Side-chain substitutions in a nanobody directed at ribosomal protein bS6

The target was bS6, a protein of the bacterial small ribosomal subunit, with the sequence: MRPYELMVLIHPDTEEVKAQVDEISEVIKGLGGEFLKADIWGKRRLAYPVNKQIEGYYALLDFNLEPSKVSEIDRLLKLRDRVLRHLIVRLDEE

The starting nanobody (VHH) was: QVQLVESGGGLVQVGGSLRLSCVVSGSRSVLSSIGWYRQAPGKRREMVADILIFGSTNYAGSVKGRFTISRDNAKKTSYLQMNNVKPEDTGVYYCRLRSSRDYWGQGTQVTVSS

Computed backbone of the complex, before any changes:
């Protein structure tokens, strides 16, 4: 397994941002990943509209996962209505 | 591992300008969120500006309109443009790579002379 971070931008009208983050952590675990922590940074104004939104919640998730499973996380996150954007970054050097 | 190195600090006259740079090395393929912080002697470290991965920016009220944060992902570099500097801007400026593993530079001294 390798260390990753996931930054997500969550729809600003979301009532329970933590619940959305918890559901994403379950997606990671379901792929055999090791979820470590999440840090909800709060709502921020966007430099340009994303899916007609001018703001959103930033959240950072820290996890370990097999590199072969990263594309599946990417695909599953695109299906989530409340996730406006995401980016997965590998933390170690190769 | 990941290292952050600030540069561009020095002596600047009140009302002048200075540009700080933060180069991130040994890092990932993508820069994440970058922040600039400052600390005057005997004071706590305070946020000056940040620029998040999806482009959101935020500024401390004391620098809004005078300072501009930017980033160049190809160079893995963040810039802090400091215009119309004031004596209160004197301090050590640190960059921070805000990720699941918090990284800080060693800082660069900015001294505003009156």
């Amino acid at each position: 397994m390798r260390p990753y971070e996931l930054m997500v931008l969550i729809h600003p009208d979301t009532e329970e941002v933590k619940a959305q983050v918890d559901e994403i952590s379950e997606v990671i675990k379901g792929l055999g990943g090791e979820f470590l922590k999440a840090d909800i940074w709060g709502k921020r104004r966007l430099a340009y509209p994303v899916n007609k939104q001018i703001e959103g919640y930033y959240a950072l998730l820290d996890f370990n996962l097999e590199p072969s499973k990263v594309s599946e996380i990417d695909r599953l996150l695109k299906l989530r209505d409340r996730v406006l954007r995401h980016l997965i970054v590998r933390l170690d050097e190769e | 591992q990941v290292q952050l190195v600030e540069s561009g600090g020095g002596l600047v006259q009140v009302g002048g300008s200075l540009r700080l740079s933060c180069v991130v090395s040994g890092s990932r393929s993508v820069l994440s969120s970058i922040g600039w912080y400052r600390q005057a002697p005997g004071k706590r470290r305070e946020m000056v500006a940040d620029i998040l991965i999806f482009g959101s920016t935020n500024y401390a009220g004391s620098v809004k309109g005078r300072f501009t944060i930017s980033r160049d992902n190809a160079k893995k570099t963040s810039y802090l443009q400091m215009n119309n500097v004031k004596p209160e801007d004197t301090g050590v400026y640190y960059c921070r790579l805000r990720s699941s593993r918090d990284y800080w530079g060693q800082g660069t001294q900015v001294t505003v002379s009156s």

The site lay across the target's strands and adjoining loops, where hydrophobic and aromatic residues such as M7, W41, Y58 and L87 mingled with charged ones such as E5, D39, R44 and R85. All structures and binding outcomes here were predicted by computer, not measured. Numbering is sequential along each chain and follows no antibody scheme. Every substitution was in the binder, and each step was compared with the parent sequence, the best design up to that point.

1. V30→Y/S33→D/L52→K/F54→W altered CDR1 residues touching target L87 and W41, and CDR2 residues covering a patch around target Y58. The variant ranked far worse. No reliable pose emerged, though placing charges against aromatic surface may have been costly.

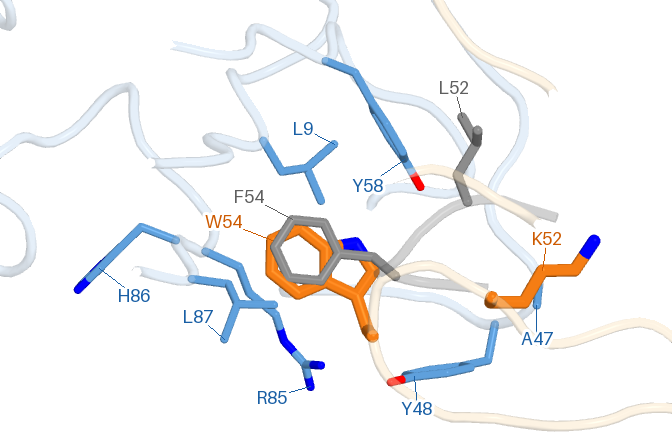
F54→W and L52→K near target Y58, R85 and L87, with old side chains gray, new ones orange and target residues blue. In every panel, a dashed line is a polar contact in that particular model; the discussion ignores those that don't recur across predictions.

2. S33→G/L52→F/I53→L/R98→Y replaced residues resting on target W41, R44, Y58, M7 and L87, with R98 of CDR3 also forming a salt bridge to target D39. A predicted loss followed. Binder F52 and L53 maintained the packing, but the bridge and the contact from position 33 disappeared, either of which could have mattered.

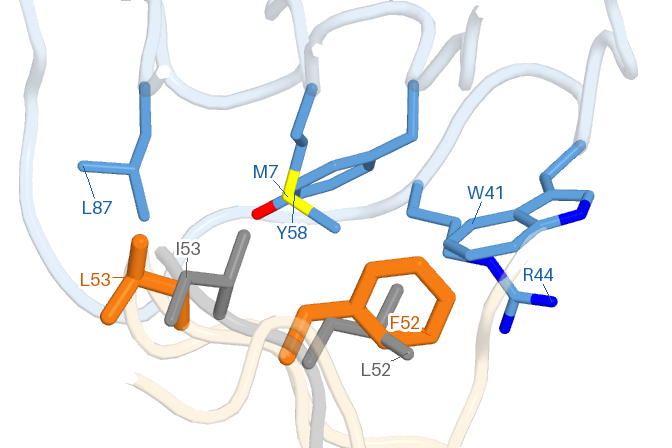
L52→F and I53→L beside target M7, W41, Y58 and L87.

3. In R28→V/L52→M/I53→V/S99→G, the first three positions had lain against target V89, W41 and M7, respectively, among other residues, while the last was marginal. This design ranked worse. Binder M52 kept the leucine's partners, but V28 disengaged and V53 scarcely reached the target, perhaps outweighing new contacts elsewhere in CDR1.

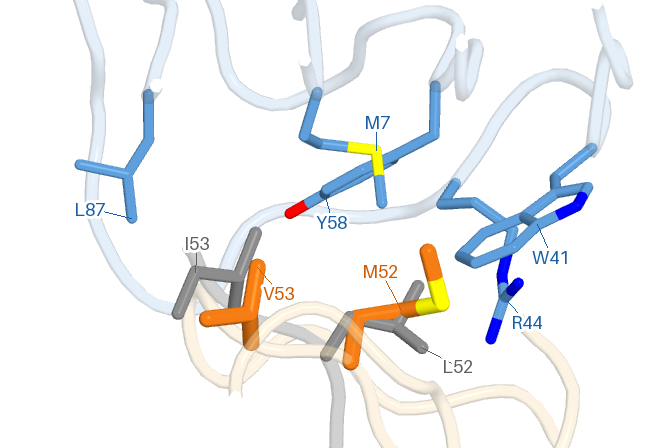
L52→M and I53→V with target M7, W41, Y58 and L87.

4. N58→D changed a CDR2 residue that only grazed target R44. It ranked better and was carried forward. The contact remained faint, so the benefit may have come from longer-range attraction between carboxylate and arginine.

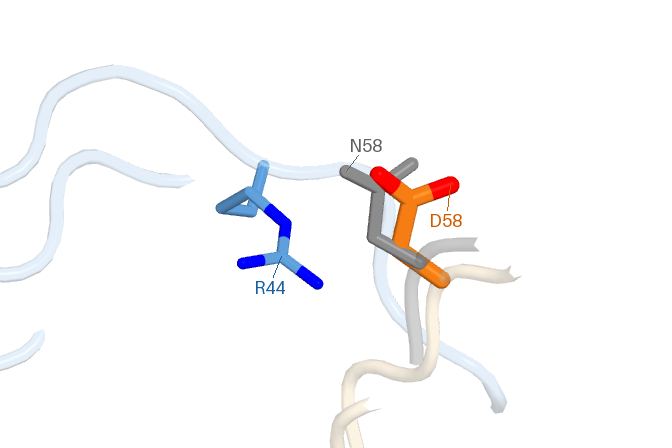
N58→D near target R44.

5. S27→N/S32→F/F54→W/S56→D replaced two largely idle CDR1 serines, the phenylalanine among target M7, Y58 and R85, and a serine hydrogen-bonded to target Y58 and the R45 backbone. The set was predicted to improve binding and was retained. Binder D56 formed a salt bridge with target R44 and kept the Y58 bond, W54 occupied much the same patch as before, and N27 and F32 made no stable contact. The bridge was a plausible contributor, but no substitution was isolated here.

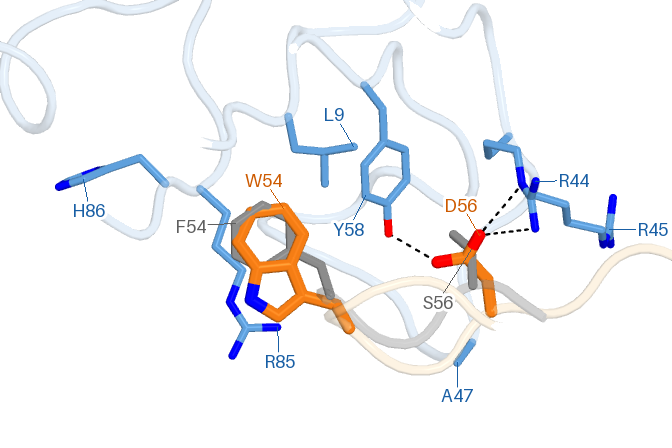
F54→W and S56→D among target R44, R45, Y58 and R85.

6. L52→M, now alone, exchanged the leucine lying against target W41, R44 and Y58. A predicted gain made this the parent sequence. Methionine had the same partners, and its flexible, unbranched chain may have fitted them better. In CDR1, R28 gained a salt bridge to target E5, V30 met target V89, and F32 now lay against the sheet. The loss in step 3 therefore probably reflected the accompanying substitutions or the different background.

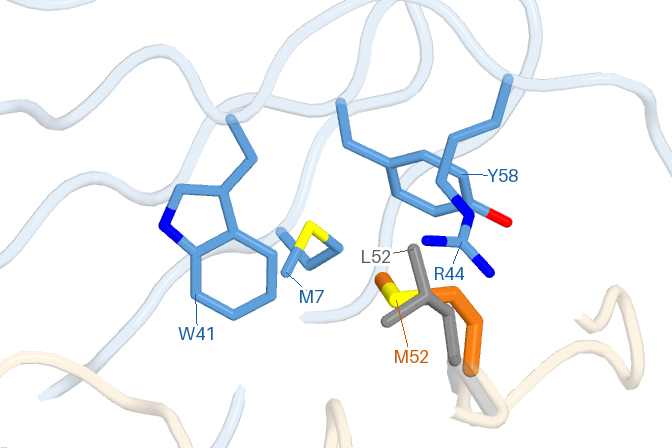
L52→M beside target W41, R44 and Y58.

7. N27→K/M52→D/T57→Q/S100→E affected that methionine, two peripheral residues, and a CDR3 serine hydrogen-bonded to target E5 and K37. The predicted loss was large. In an altered pose, binder D52 had left its patch and E100 sat near target D39, suggesting both lost packing and charge repulsion.

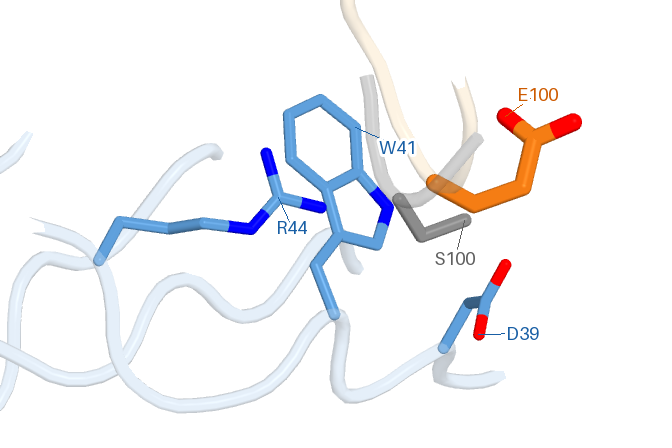
S100→E with target D39, W41 and R44, the old binder laid onto the new pose.

8. M52→F put a ring where methionine met target W41, R44 and Y58. It ranked worse. Those contacts survived, but binder D50 lost its salt bridge to target R44, possibly because the rigid ring displaced the arginine.

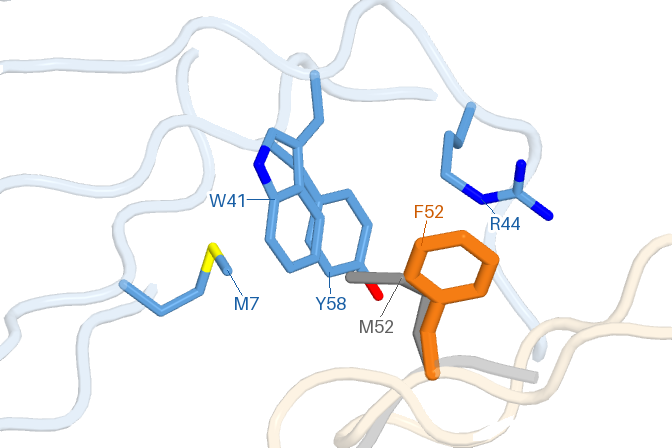
M52→F beside target W41, R44 and Y58.

9. F32→W/G55→E/D56→Y/S100→T changed the phenylalanine spanning target E5, M7, W41, L60, L87 and V89, a glycine near target A47, and the polar partners of target R44 and E5. Binding was predicted to be greatly impaired. Binder W32 and T100 kept most contacts and E55 stayed marginal, whereas Y56 could not form the salt bridge, one likely cost.

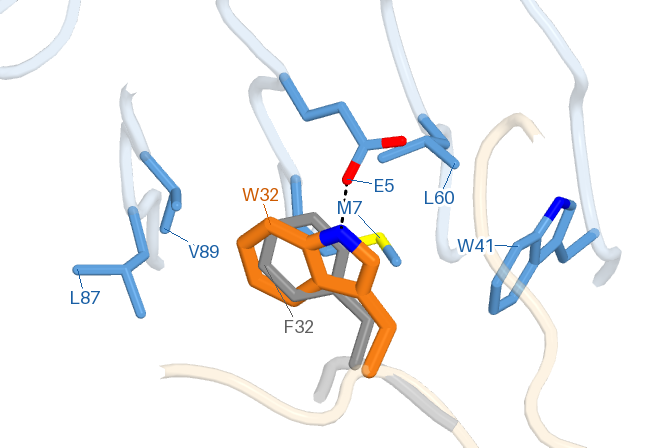
F32→W among target E5, M7, W41, L60, L87 and V89.

10. F32→D placed an acid at the CDR1 position covering that mostly hydrophobic stretch of sheet. The design ranked far worse. The packing vanished and the carboxylate lay close to target E5, so repulsion probably compounded the loss of nonpolar contact.

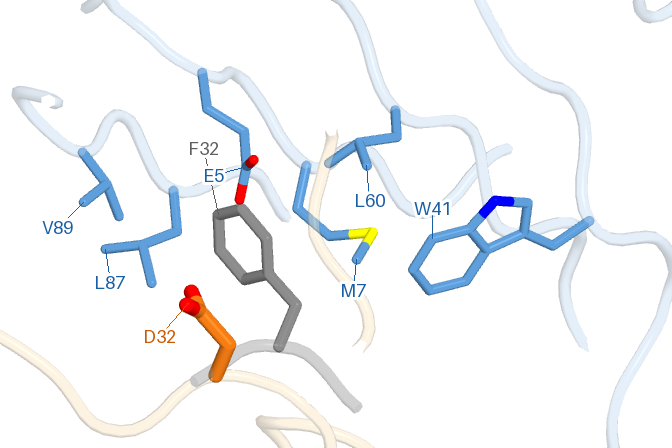
F32→D with target E5, M7, W41 and L60.

11. F32→S/W54→F/D56→S/S99→G restored the starting residues at positions touching target M7, R85 and R44, respectively, and trimmed a marginal CDR3 serine. A large predicted loss resulted. Binder S32 only brushed the sheet, and S56 made hydrogen bonds but no salt bridge. Both may have contributed, while F54 still lay against target Y58 and R85.

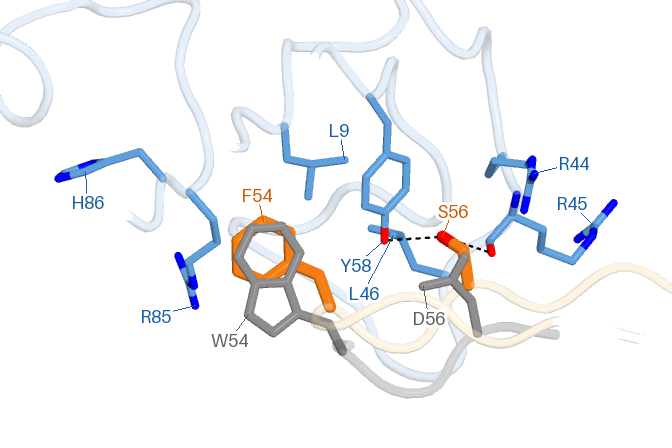
W54→F and D56→S near target R44, R45, Y58 and R85.

12. S29→G/I53→L/R98→E/S100→R altered two lightly engaged residues and the CDR3 partners of target D39, W41, E5 and K37. It ranked far worse. The pose shifted, and binder R100 bridged to target E5, D39 and D62 but approached the like-charged K37. The salt bridges from binder positions 28 and 98 were lost, along with some F32 packing, which apparently outweighed the new pairings.

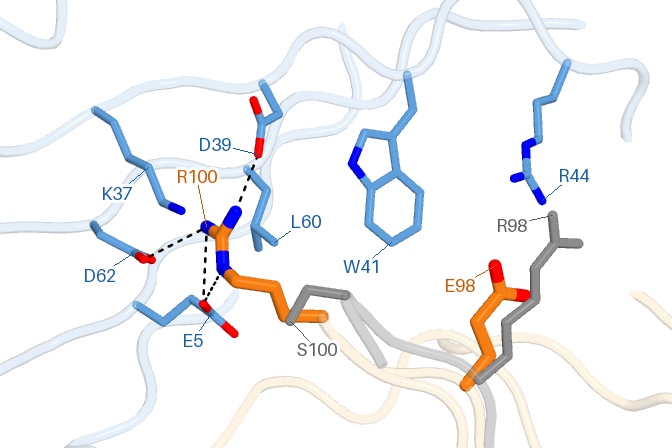
S100→R and R98→E with target E5, K37, D39 and D62, the old binder laid onto the new pose.

13. D50→W replaced a CDR2 aspartate salt-bridged to target R44. This was predicted to impair binding severely. Tryptophan found no lasting contact, suggesting that the charge pair was important and that bulk could not replace it.

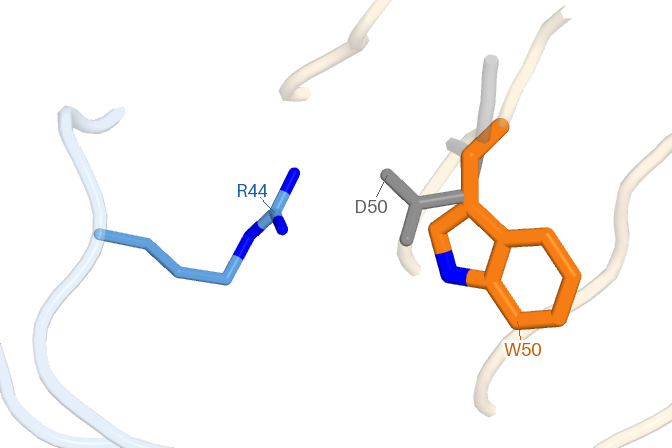
D50→W near target R44.

14. F32→L exchanged the ring spread over target M7, W41 and their neighbours for an aliphatic chain. The ranking was essentially unchanged, and the parent sequence was kept. Leucine engaged only target M7, but binder I53 and W54 gained contact with target L87, which may have compensated.

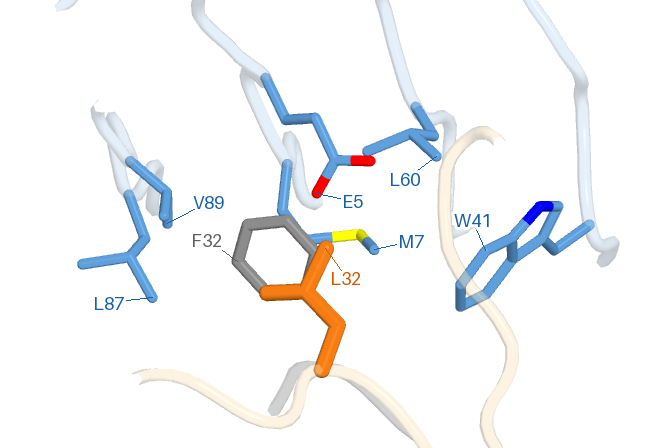
F32→L among target M7, W41, L60 and L87.

15. F32→A cut the same sheet-covering side chain to a methyl group. The result was a predicted loss. Alanine hardly reached target E5 and M7, which, taken with leucine, implied a need for hydrophobic bulk but not necessarily a ring.

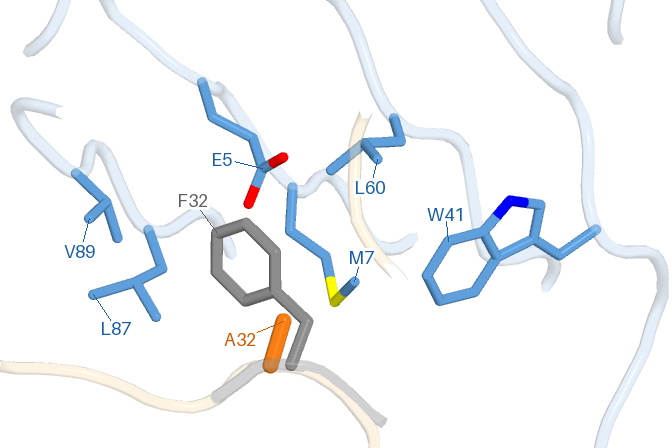
F32→A with target E5, M7, W41 and V89.

16. W54→D replaced the indole resting on target M7, Y58, R85 and H86. The variant ranked far worse. Aspartate formed a salt bridge with target R85 and touched Y48, seemingly a poor exchange for broad aromatic packing.

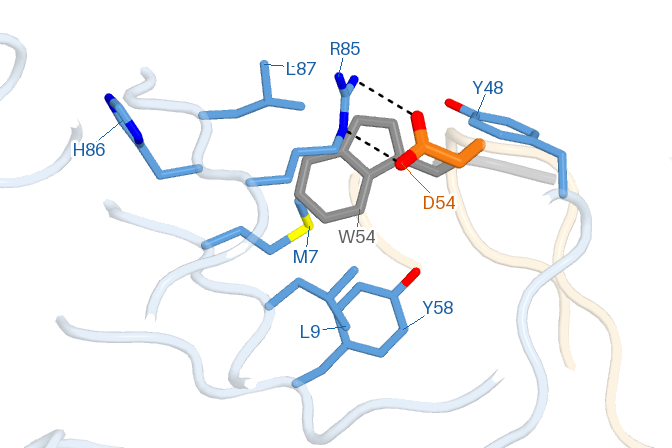
W54→D near target Y48, Y58, R85 and H86.

17. V30→T introduced a hydroxyl into the CDR1 residue touching target V89. It was predicted to impair binding. Threonine made no stable contact, binder R28 lost its salt bridge, and F32 lost contact with target E5 and M7, so valine may have helped seat the loop.

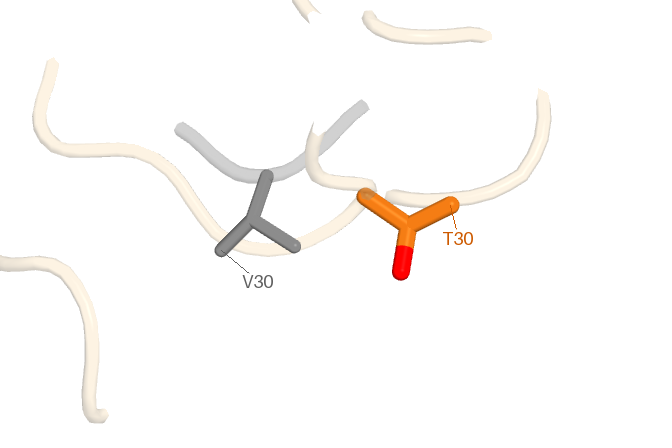
V30→T, the old binder laid onto the new pose, with no target residue close enough to be drawn.

18. N27→S/V30→I/F32→S/W54→F changed a peripheral asparagine, the valine on target V89, and both aromatics touching target M7. The predicted loss was large. Binder I30 and S32 only skimmed the surface, F54 lacked the contacts with target M7 and H86, and the binder's R28 lost its bridge. A cost from shrinking position 32 would agree with step 15, although its share here was unresolved.

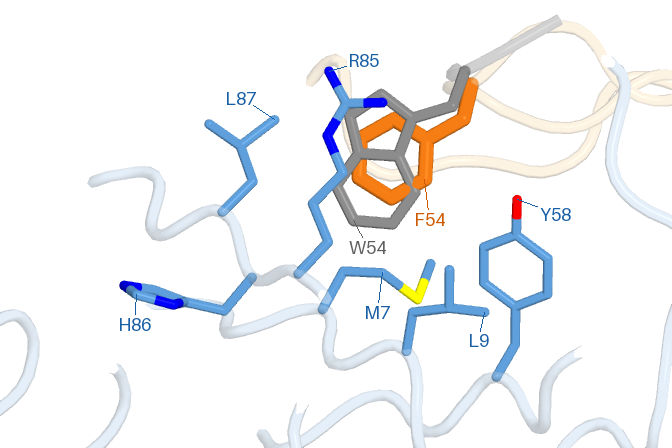
W54→F beside target M7, Y58, R85 and L87.

The best design arose in step 6, carried S27→N/S32→F/L52→M/F54→W/S56→D/N58→D, and ranked far better than the start, with a confidently predicted interface. Its sequence was: QVQLVESGGGLVQVGGSLRLSCVVSGNRSVLFSIGWYRQAPGKRREMVADIMIWGDTDYAGSVKGRFTISRDNAKKTSYLQMNNVKPEDTGVYYCRLRSSRDYWGQGTQVTVSS

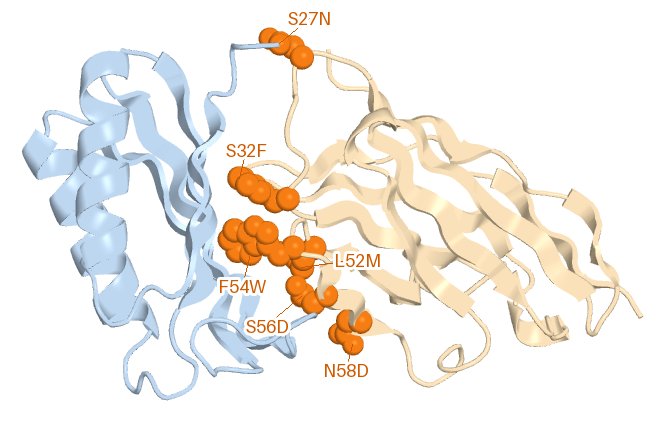
The final complex, with the target pale blue, the binder pale orange and side chains that differ from the start as orange spheres.

Overall, the predictions favored hydrophobic cover for the target's sheet, supported by matched charges. On the binder, this meant phenylalanine or leucine at 32, methionine at 52, a large aromatic such as tryptophan at 54, and valine at 30. Acidic residues at 50, 56 and 58 suited target R44, although the evidence for 56 came only from combined substitutions. Binder R28 and R98 paired with target E5 and D39, respectively, and a small serine at 100 supplied hydrogen bonds. The predictions disfavored acids at 32 or 54, a very small residue at 32, phenylalanine in place of M52, and removal of the D50 charge, and new salt bridges did not make up for disrupted packing.